# Antibody Fv substitutions at the surface of a Patescibacteria phosphoesterase

Target, a phosphoesterase from the Patescibacteria group (possibly one domain of it): MKIAILSDTHDNTPVIVWIIEYLNQQGITTALHAGDVINPGVLFRFRDHYQGHLHFVFGNNDGEQALAERRANEAPNLTCHLQEMRLELEGKKLFMNHYSSISESVAKSGEFDVSIGGHDHEYRVIEYGQSLFINPGNTVTKDKWLPQPADEESGFVVLDLSTMKHERIMPPKELW

Starting Fv: VH: EVQLQQSGAELVRPGALVKLSCKASGFTLTNYNMHWVKQRPEQGLELIGWILTYSGNTIYDPKFQDKASITADTSSNTAYLQLSSLTSEDTAVYYCARLGATDGLYWGQGTTLTVSS VL: DIKMTQSPSSMSASLGESVTITCKASRDIYSDLSWYQQKPWKSPKTLIYYADNLADGVPSRFSGSGSGQDYSLTISSLESDDTATYYCLQQFSLLWTFGSGTKLELK

Folding the sequences together gives this model.
């Protein structure tokens, strides 16, 4: 089973549209979002366009959390975990919190197979014994009038739970 | 190119059951939700419901909960709307529709259903 | 759930004039509102999405505006081809609701 892991999208609609189409085309039916969507509109794009199920937590810049939680609870393909996710998929225990300082400490504890954080916008995957810590980085909105190399920093992670192998997926540069 | 080709016009009697089809081309049906919309003359447009085509999960407007059944056949790339216990109130044009990436709709050409004694 | 009040229900206008059609939502819909044109015997066609974004191939004399609960479609420099019924649609909720429509005829 492959899962998608993303964070800190900050209302970057063109990239989010591309990610959803990619996940649908690849048959990736579980997506985890570590927070900072800022506007519930990103969640509604997953609701309306994603064929799989999105699990998310709130980050430090997420406004209108009561609205986002209520609308997620109404949608068949969204689950709001508030501040912290604990989930088991294919015999793997997964933890997610927006703050990488928390999620990385959880990875060091060995209680979970996968621990996911965000917040600092730095892509990294680190092994702590048999636990895997993942920060998928960000997809922050770019000024299309200024050429930027941030496409190397913008992306998300696909993790294969059967092999524990990961791959960073970066959207096409023209969306930057 | 995205195309939604709907089945032909139907003339049926009250109390009957009908199944309307919407064949997708230019995209894989299981990658997108499919919506069904009813339009009566002079009444405007009403959402019937929609299906997550990958899982088969459905959402219905309460007005249509006991009237409509939405399904999808991934092998034929076709979505279906079944209407039961037909009355004259079911006489309408029925559209299938898919969201585009910009939330604009791709519409089928419509199927006219006439319920007449 | 969300009621869309569209006005006017019908209108007449002359070539070259500007007209405005309005939709009011029963609650904030966060600009998740689109506008459609439907000509006789045809399926609807997208004009505007997310309140103010012009769909591909739609002339720039069509424009959308609004936020919160109040939204407008403006058609400037009316052409004979603009004779149609216009609908708004909210897609904020799981269950879409359309406005009742505005029938536009040119004098």
């Amino acid at each position: 089973m492959k899962i998608a892991i993303l964070s800190d999208t900050h209302d970057n609609t063109p990239v989010i549209v591309w990610i959803i189409e990619y996940l649908n085309q690849q048959g990736i039916t579980t997506a985890l979002h570590a927070g900072d969507v800022i506007n519930p509109g990103v969640l509604f794009r997953f609701r309306d366009h994603y064929q799989g199920h999105l699990h998310f937590v709130f980050g430090n810049n997420d406004g209108e959390q009561a609205l986002a939680e209520r609308r997620a609870n109404e949608a068949p393909n969204l689950t709001c975990h508030l501040q912290e996710m604990r989930l088991e998929l294919e015999g793997k225990k997964l933890f997610m919190n927006h703050y990488s300082s928390i999620s990385e400490s959880v990875a060091k504890s060995g209680e979970f197979d996968v621990s996911i954080g965000g917040h600092d916008h730095e892509y990294r995957v680190i092994e702590y014994g048999q636990s895997l810590f993942i920060n998928p980085g960000n997809t922050v909105t770019k000024d299309k009038w200024l050429p930027q190399p941030a496409d190397e920093e913008s992306g998300f992670v696909v993790l294969d739970l059967s092999t524990m192998k990961h791959e960073r997926i970066m959207p096409p540069k023209e969306l930057w | 190119e995205v195309q939604l080709q709907q089945s032909g016009a139907e003339l049926v009697r009250p109390g009957a059951l009908v199944k309307l089809s919407c064949k997708a081309s230019g995209f894989t049906l299981t990658n997108y939700n499919m919506h069904w919309v009813k339009q009566r003359p002079e009444q405007g447009l009403e959402l019937i419901g929609w299906i997550l085509t990958y899982s088969g999960n459905t959402i219905y407007d309460p007005k249509f909960q006991d009237k409509a059944s939405i399904t999808a056949d991934t092998s034929s790339n076709t979505a279906y709307l079944q209407l039961s216990s037909l009355t004259s109130e079911d006489t309408a044009v029925y559209y299938c529709a898919r969201l585009g990436a910009t939330d604009g709709l791709y519409w089928g050409q419509g199927t006219t259903l006439t319920v007449s004694s | 759930d969300i009621k869309m009040t569209q006005s006017p229900s019908s209108m007449s206008a002359s070539l070259g004039e500007s007209v405005t059609i309005t939709c009011k939502a029963s609650r904030d819909i966060y600009s998740d509102l689109s506008w459609y044109q439907q000509k006789p015997w045809k399926s609807p066609k997208t004009l505007i999405y997310y309140a103010d974004n012009l769909a591909d191939g739609v002339p720039s004399r069509f424009s959308g505006s609004g936020s919160g609960q109040d939204y407008s479609l403006t058609i400037s420099s009316l052409e004979s081809d603009d004779t149609a019924t216009y609908y708004c649609l909210q897609q904020f909720s799981l269950l879409w609701t359309f406005g009742s429509g505005t029938k536009l005829e040119l004098k």

Antibody residues carry the prefix H: (heavy) or L: (light) and are numbered sequentially along each chain. Residues without a prefix belong to the target. Every structure and effect described here came from a computer model's assessment of the interface, not from measurement.

The site centered on a helical stretch bearing Phe44, Arg45, Arg47, Asp48 and His49. The heavy chain also reached Asn24, Gln25 and the loop residues Thr29, Gln51, Pro76 and Asn77, while the light chain faced the helical residues Leu67, Arg70, Arg71 and Glu74.

## The heavy-chain loops around His49 and Gln51

H:L99Y replaced a CDR-H3 leucine that rested against Asp48 and His49. The variant scored far below the starting Fv, which remained the parent. It could not be placed reliably on the target, so its contacts were unknown, but the aromatic ring may have been too bulky for this spot.

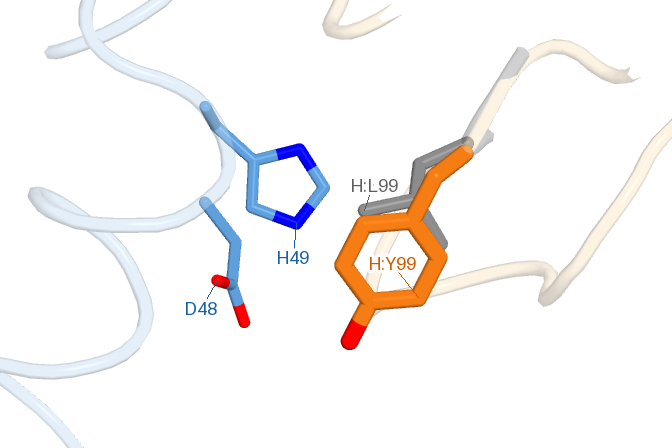
H:L99Y overlaid on the parent's pose beside Asp48 and His49, with the old side chain gray, the new one orange and target residues blue. Dashes in these pictures mark polar contacts in a single prediction; only those that persist from model to model count as bonds in the text.

H:T30Y + H:I59V changed a CDR-H1 threonine that grazed Gln51 and a CDR-H2 isoleucine that lay against Pro76. The predicted effect was strongly negative, and both were dropped. No dependable binding geometry emerged. Added bulk at H:30 or reduced hydrophobic contact with Pro76 could have been responsible.

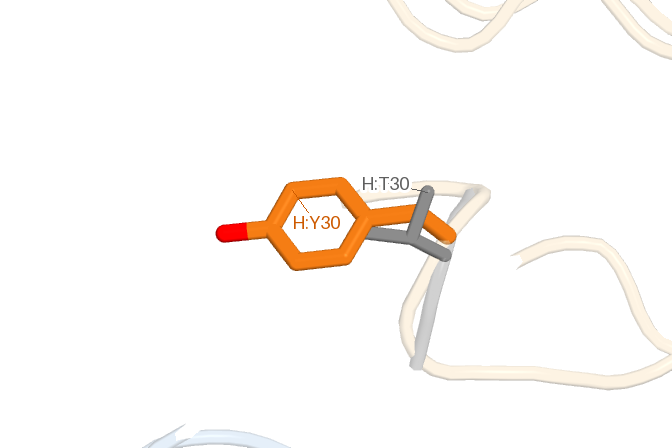
H:T30Y overlaid on the parent's pose, with no target residue near enough to draw.

H:L52I moved the branch point of a CDR-H2 side chain that touched Asn77. This variant outperformed the parent in silico and took its place. The isoleucine packed against Gln51, already a hydrogen-bond partner of H:Asn33, H:Thr53 and H:Tyr54, so branching nearer the backbone probably tightened the fit around that glutamine.

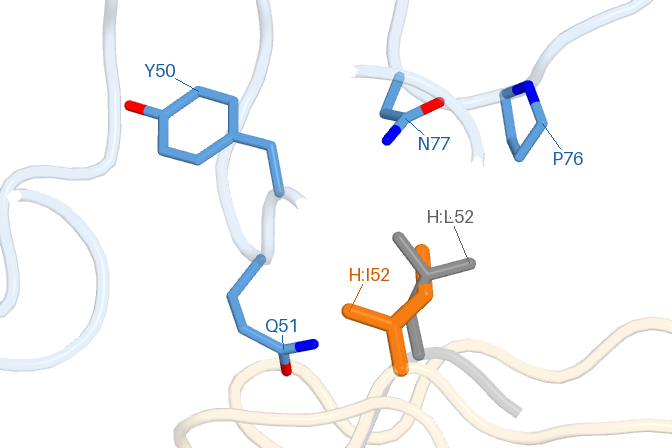
H:L52I with Tyr50, Gln51, Pro76 and Asn77.

## CDR-L3 near Arg71 and Glu74

L:S93N altered a serine that only brushed Arg47. It was predicted to be neutral and was not kept. The asparagine hydrogen-bonded to Arg71, but neighboring L:Phe92 lost contact with Leu67, and the two changes may have canceled out.

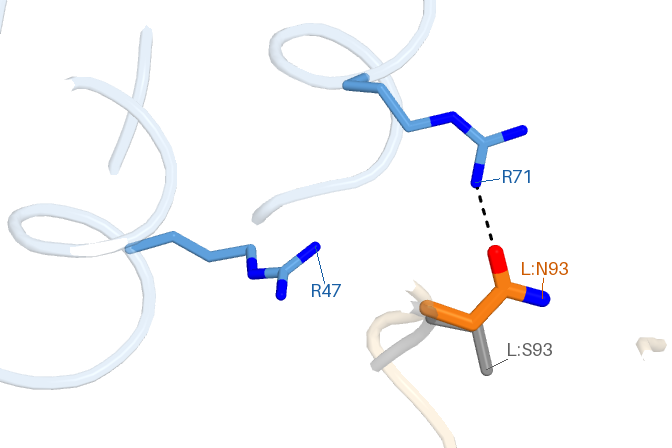
L:S93N with Arg47 and Arg71.

L:L94H exchanged a leucine that leaned on Arg47 in the parent. The calculation favored it, and it was carried forward. Histidine packed against both Arg47 and Glu74, and a polar ring plausibly suited these charged surroundings better than a hydrocarbon side chain.

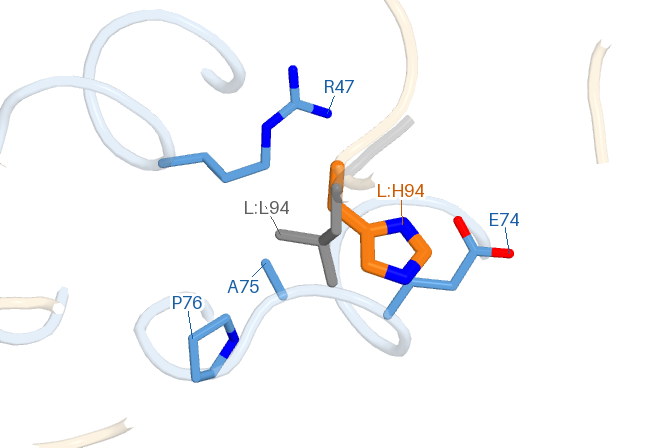
L:L94H with Arg47, Glu74, Ala75 and Pro76.

## The heavy-chain edge at Asn24 and His53

H:N31L + H:N57K replaced two asparagines. In CDR-H1, H:Asn31 lay against Asn24 and made a backbone hydrogen bond to it; in CDR-H2, H:Asn57 scarcely reached Pro76. The predicted effect was positive, and this variant became the parent. H:Leu31 retained the Asn24 contacts and also covered Gln25, while H:Lys57 hydrogen-bonded to His53. Broader packing, the longer reach of lysine, or both may have helped.

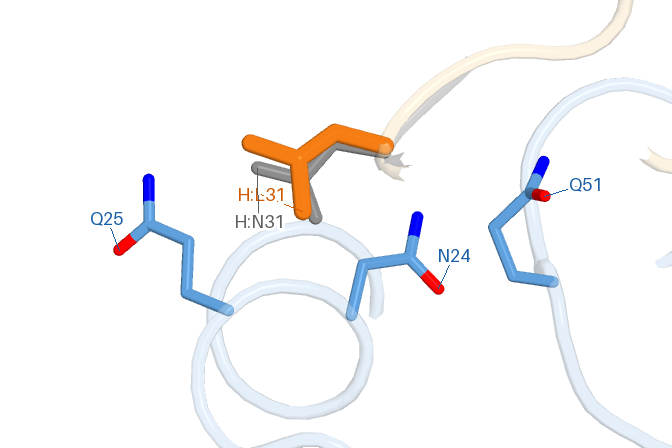
H:N31L with Asn24, Gln25 and Gln51.

## CDR-L3 around Arg47 and Asp48

L:Q91G removed the side chain of a residue whose backbone hydrogen-bonded to Arg47. It scored about level with the parent and was not adopted. The bond survived, suggesting that the glutamine side chain contributed little. Elsewhere, H:Asn33 gained a hydrogen bond to the Arg47 backbone and L:Phe92 met Arg71, while L:Tyr50 lost its hydrogen bond to Arg45.

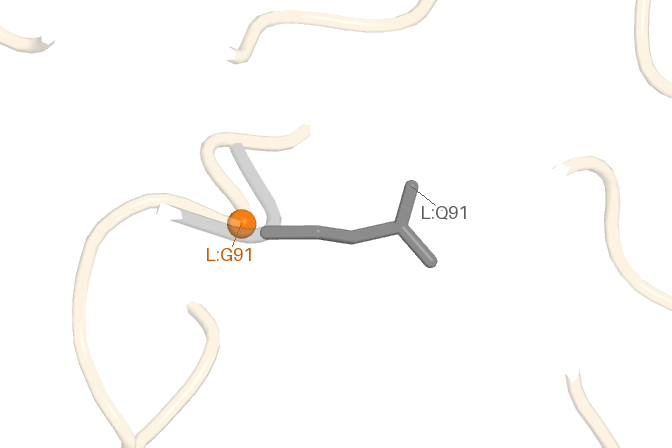
L:Q91G, with no target residue close enough to show.

L:F92Q replaced a ring that packed against Phe44 and Leu67, at a position also bonded through its backbone to Arg47. The calculation showed no clear preference, so phenylalanine stayed. Glutamine preserved the Phe44 contact and the backbone bond, and traded Leu67 packing for a hydrogen bond to Arg71, apparently an even exchange.

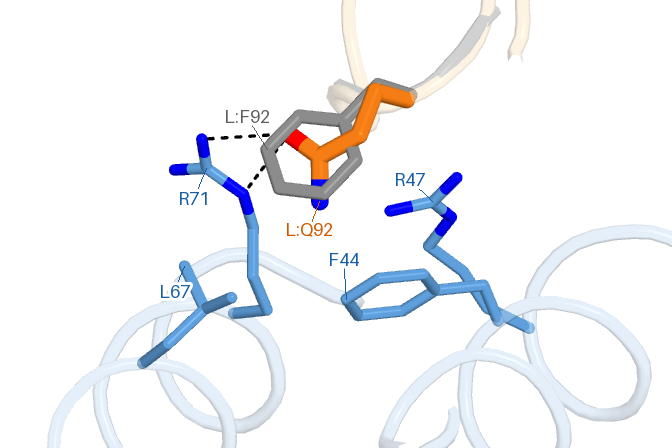
L:F92Q with Phe44, Arg47, Leu67 and Arg71.

L:W96R put a positive charge in place of a tryptophan that had no consistent target contact. It was strongly disfavored by the calculation and discarded. The arginine formed a salt bridge with Asp48 but sat near the like-charged Arg47, and H:Trp50 came away from Pro76. Repulsion may have outweighed the salt bridge, or the tryptophan may have supported the binding loops from within the Fv.

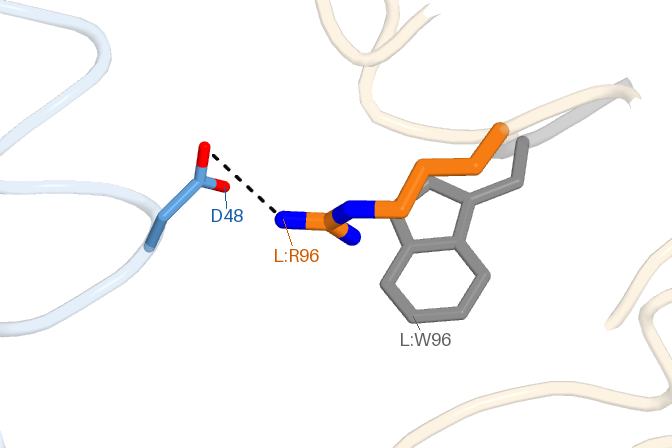
L:W96R with Asp48.

L:S93N + L:W96R combined two earlier substitutions, at the serine skimming Arg47 and Arg71 and at the tryptophan lacking a steady target partner. The pair underperformed by a wide margin in silico and was set aside. L:Asn93 packed against Arg71, and L:Arg96 again paired with Asp48 close to Arg47. Hydrogen bonds were lost from the H:Leu31 backbone to Asn24, and from the H:Ala101 backbone and L:Tyr50 to Arg45. Given the single variants, the new arginine was the likely cause.

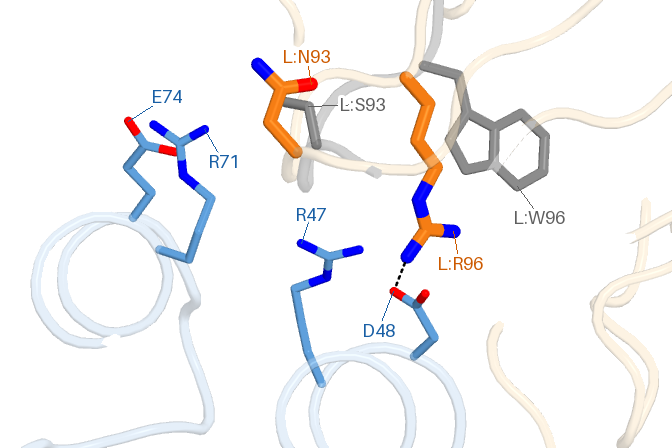
L:S93N + L:W96R with Arg47, Asp48, Arg71 and Glu74.

## Contacts with His53, His49 and Glu74

H:K57N + L:H94L restored two starting residues, replacing the lysine bonded to His53 and the histidine resting on Glu74. The variant scored below the parent, which was retained. H:Asn57 found no lasting contact, and L:Leu94 lay against Arg47 and Ala75. This agreed with the earlier gains, though it did not isolate the lysine's contribution.

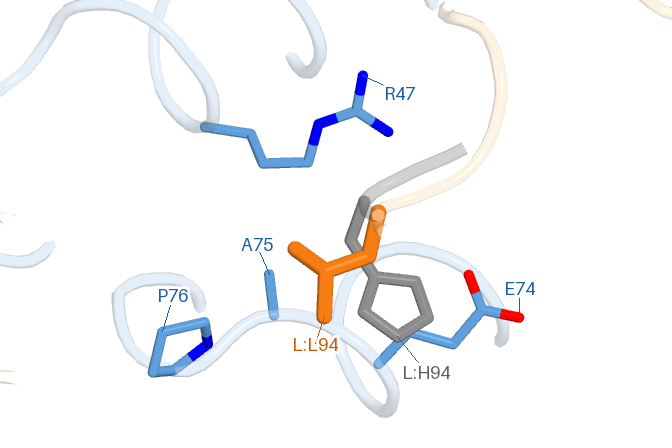
L:H94L with Arg47, Glu74, Ala75 and Pro76.

H:L99V shortened the CDR-H3 leucine that touched Asp48 and His49. It was predicted to be deleterious and was not kept. Valine reached only His49, and H:Asp103 lost its salt bridge with Arg45. Together with the tyrosine variant, this suggested a space fitted to leucine, with valine too short and tyrosine too large.

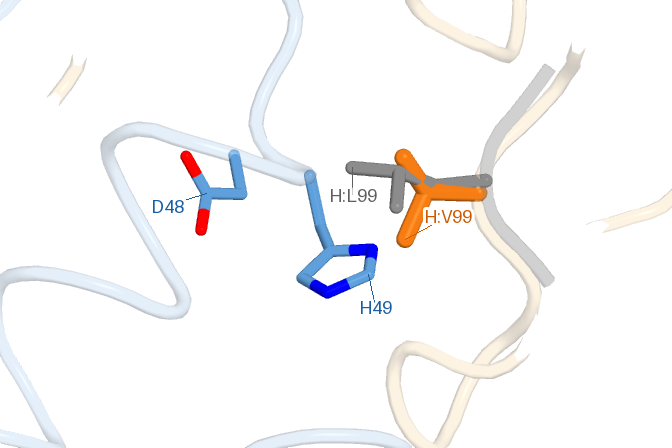
H:L99V with Asp48 and His49.

L:S93K introduced a long, charged side chain where serine lightly touched Arg47 and Arg71. The predicted effect was negative, and serine stayed. The lysine formed a salt bridge with Glu74, L:His94 bonded to the Glu74 backbone, H:Tyr54 met Gly27 and L:Phe92 met Arg71, while the bond from L:Tyr50 to Arg45 disappeared. These contacts, mostly gains, did not explain the result. Extra positive charge near the target's arginines was one possible cost.

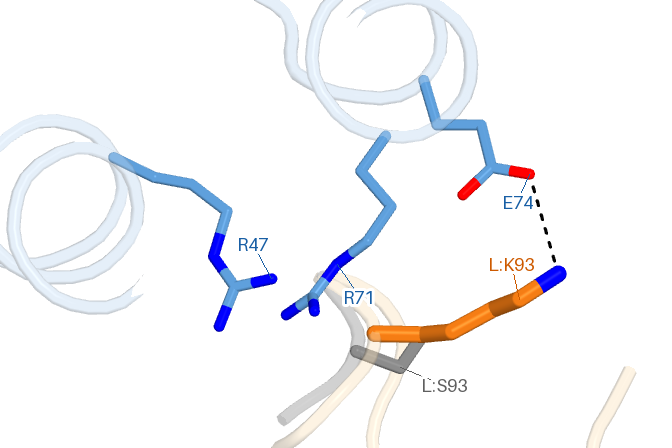
L:S93K with Arg47, Arg71 and Glu74.

## Gln51, Asn24 and the central helix

H:Y54F removed the hydroxyl from a CDR-H2 tyrosine that packed against Thr29 and Gln51 and made a backbone hydrogen bond to the latter. The variant roughly matched the parent in silico and was not adopted. All those contacts persisted, so the hydroxyl appeared dispensable. In the light chain, L:Phe92 gained contact with Arg71 and L:Tyr50 lost its bond to Arg45.

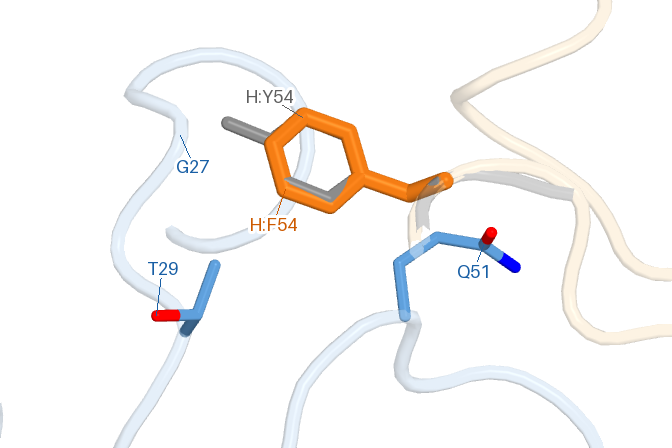
H:Y54F with Gly27, Thr29 and Gln51.

H:L31N + L:Q91E reverted the leucine covering Asn24 and Gln25 and put an acid in place of the glutamine whose backbone bonded to Arg47. The calculation disfavored the pair, leaving the parent unchanged. Both positions kept their backbone hydrogen bonds, but H:Asn31 no longer touched Gln25, and L:Glu91 formed no salt bridge. Either the lost packing or an unpaired charge could have accounted for the drop.

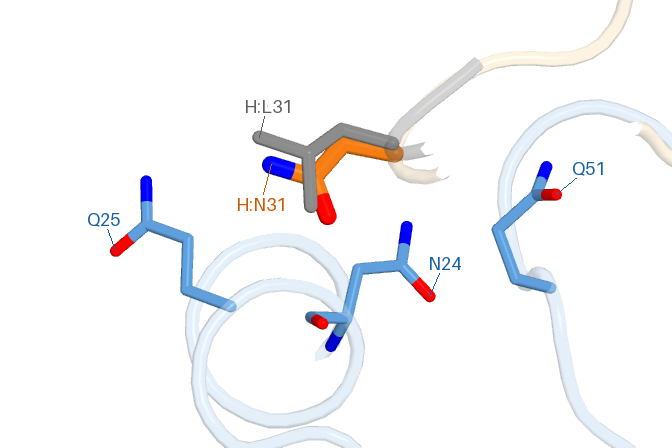
H:L31N with Asn24, Gln25 and Gln51.

H:G100A added a methyl group to a CDR-H3 glycine in marginal contact with His49. Its predicted effect was neutral, and glycine was retained. Alanine made the same faint contact, so the methyl seemed to be tolerated without adding useful packing.

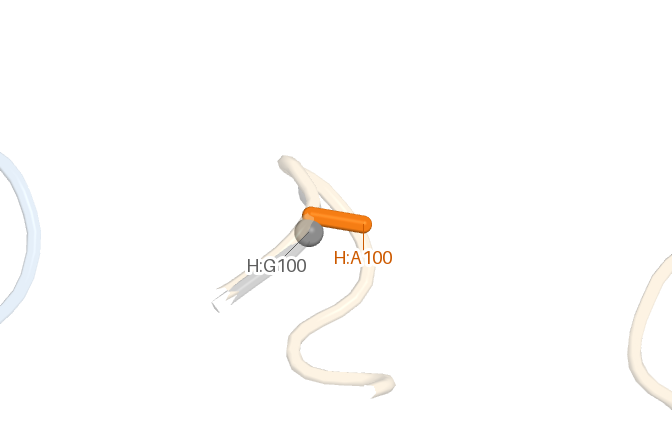
H:G100A, with no target residue within drawing range.

## The whole interface

The best design carried H:N31L + H:L52I + H:N57K + L:L94H. It scored far above the starting Fv, and its interface was predicted with confidence.

Final Fv: VH: EVQLQQSGAELVRPGALVKLSCKASGFTLTLYNMHWVKQRPEQGLELIGWIITYSGKTIYDPKFQDKASITADTSSNTAYLQLSSLTSEDTAVYYCARLGATDGLYWGQGTTLTVSS VL: DIKMTQSPSSMSASLGESVTITCKASRDIYSDLSWYQQKPWKSPKTLIYYADNLADGVPSRFSGSGSGQDYSLTISSLESDDTATYYCLQQFSHLWTFGSGTKLELK

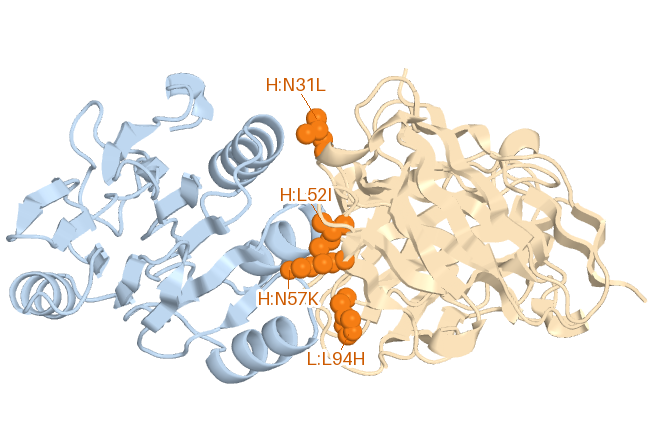
The final complex, with the target pale blue, the Fv pale orange and side chains that differ from the start as orange spheres.

The predictions favored a binder that held the central helix with both CDR3 loops. H:99 did best as a medium-sized aliphatic leucine against Asp48 and His49. Alongside it, H:Asp103 paired with Arg45, and backbone hydrogen bonds ran from H:Ala101 to Arg45 and from L:91 and L:92 to Arg47. Around Gln51, the preferred arrangement was a β-branched isoleucine at H:52, with polar H:Asn33 and H:Thr53 and either aromatic ring tried at H:54, while H:Trp50 and H:Ile59 covered Pro76. Histidine was favored over leucine at L:94, beside Glu74. Leucine at H:31 and lysine at H:57 were favored together, their separate shares unresolved.

The calculation tolerated glycine at L:91, glutamine at L:92, asparagine at L:93 and alanine at H:100, without gain. It argued against resizing H:Leu99, against the pairs H:T30Y + H:I59V and H:L31N + L:Q91E, and against lysine at L:93 or arginine in place of L:Trp96. On this arginine-rich surface, those added positive charges were predicted to weaken binding even though each found a salt bridge.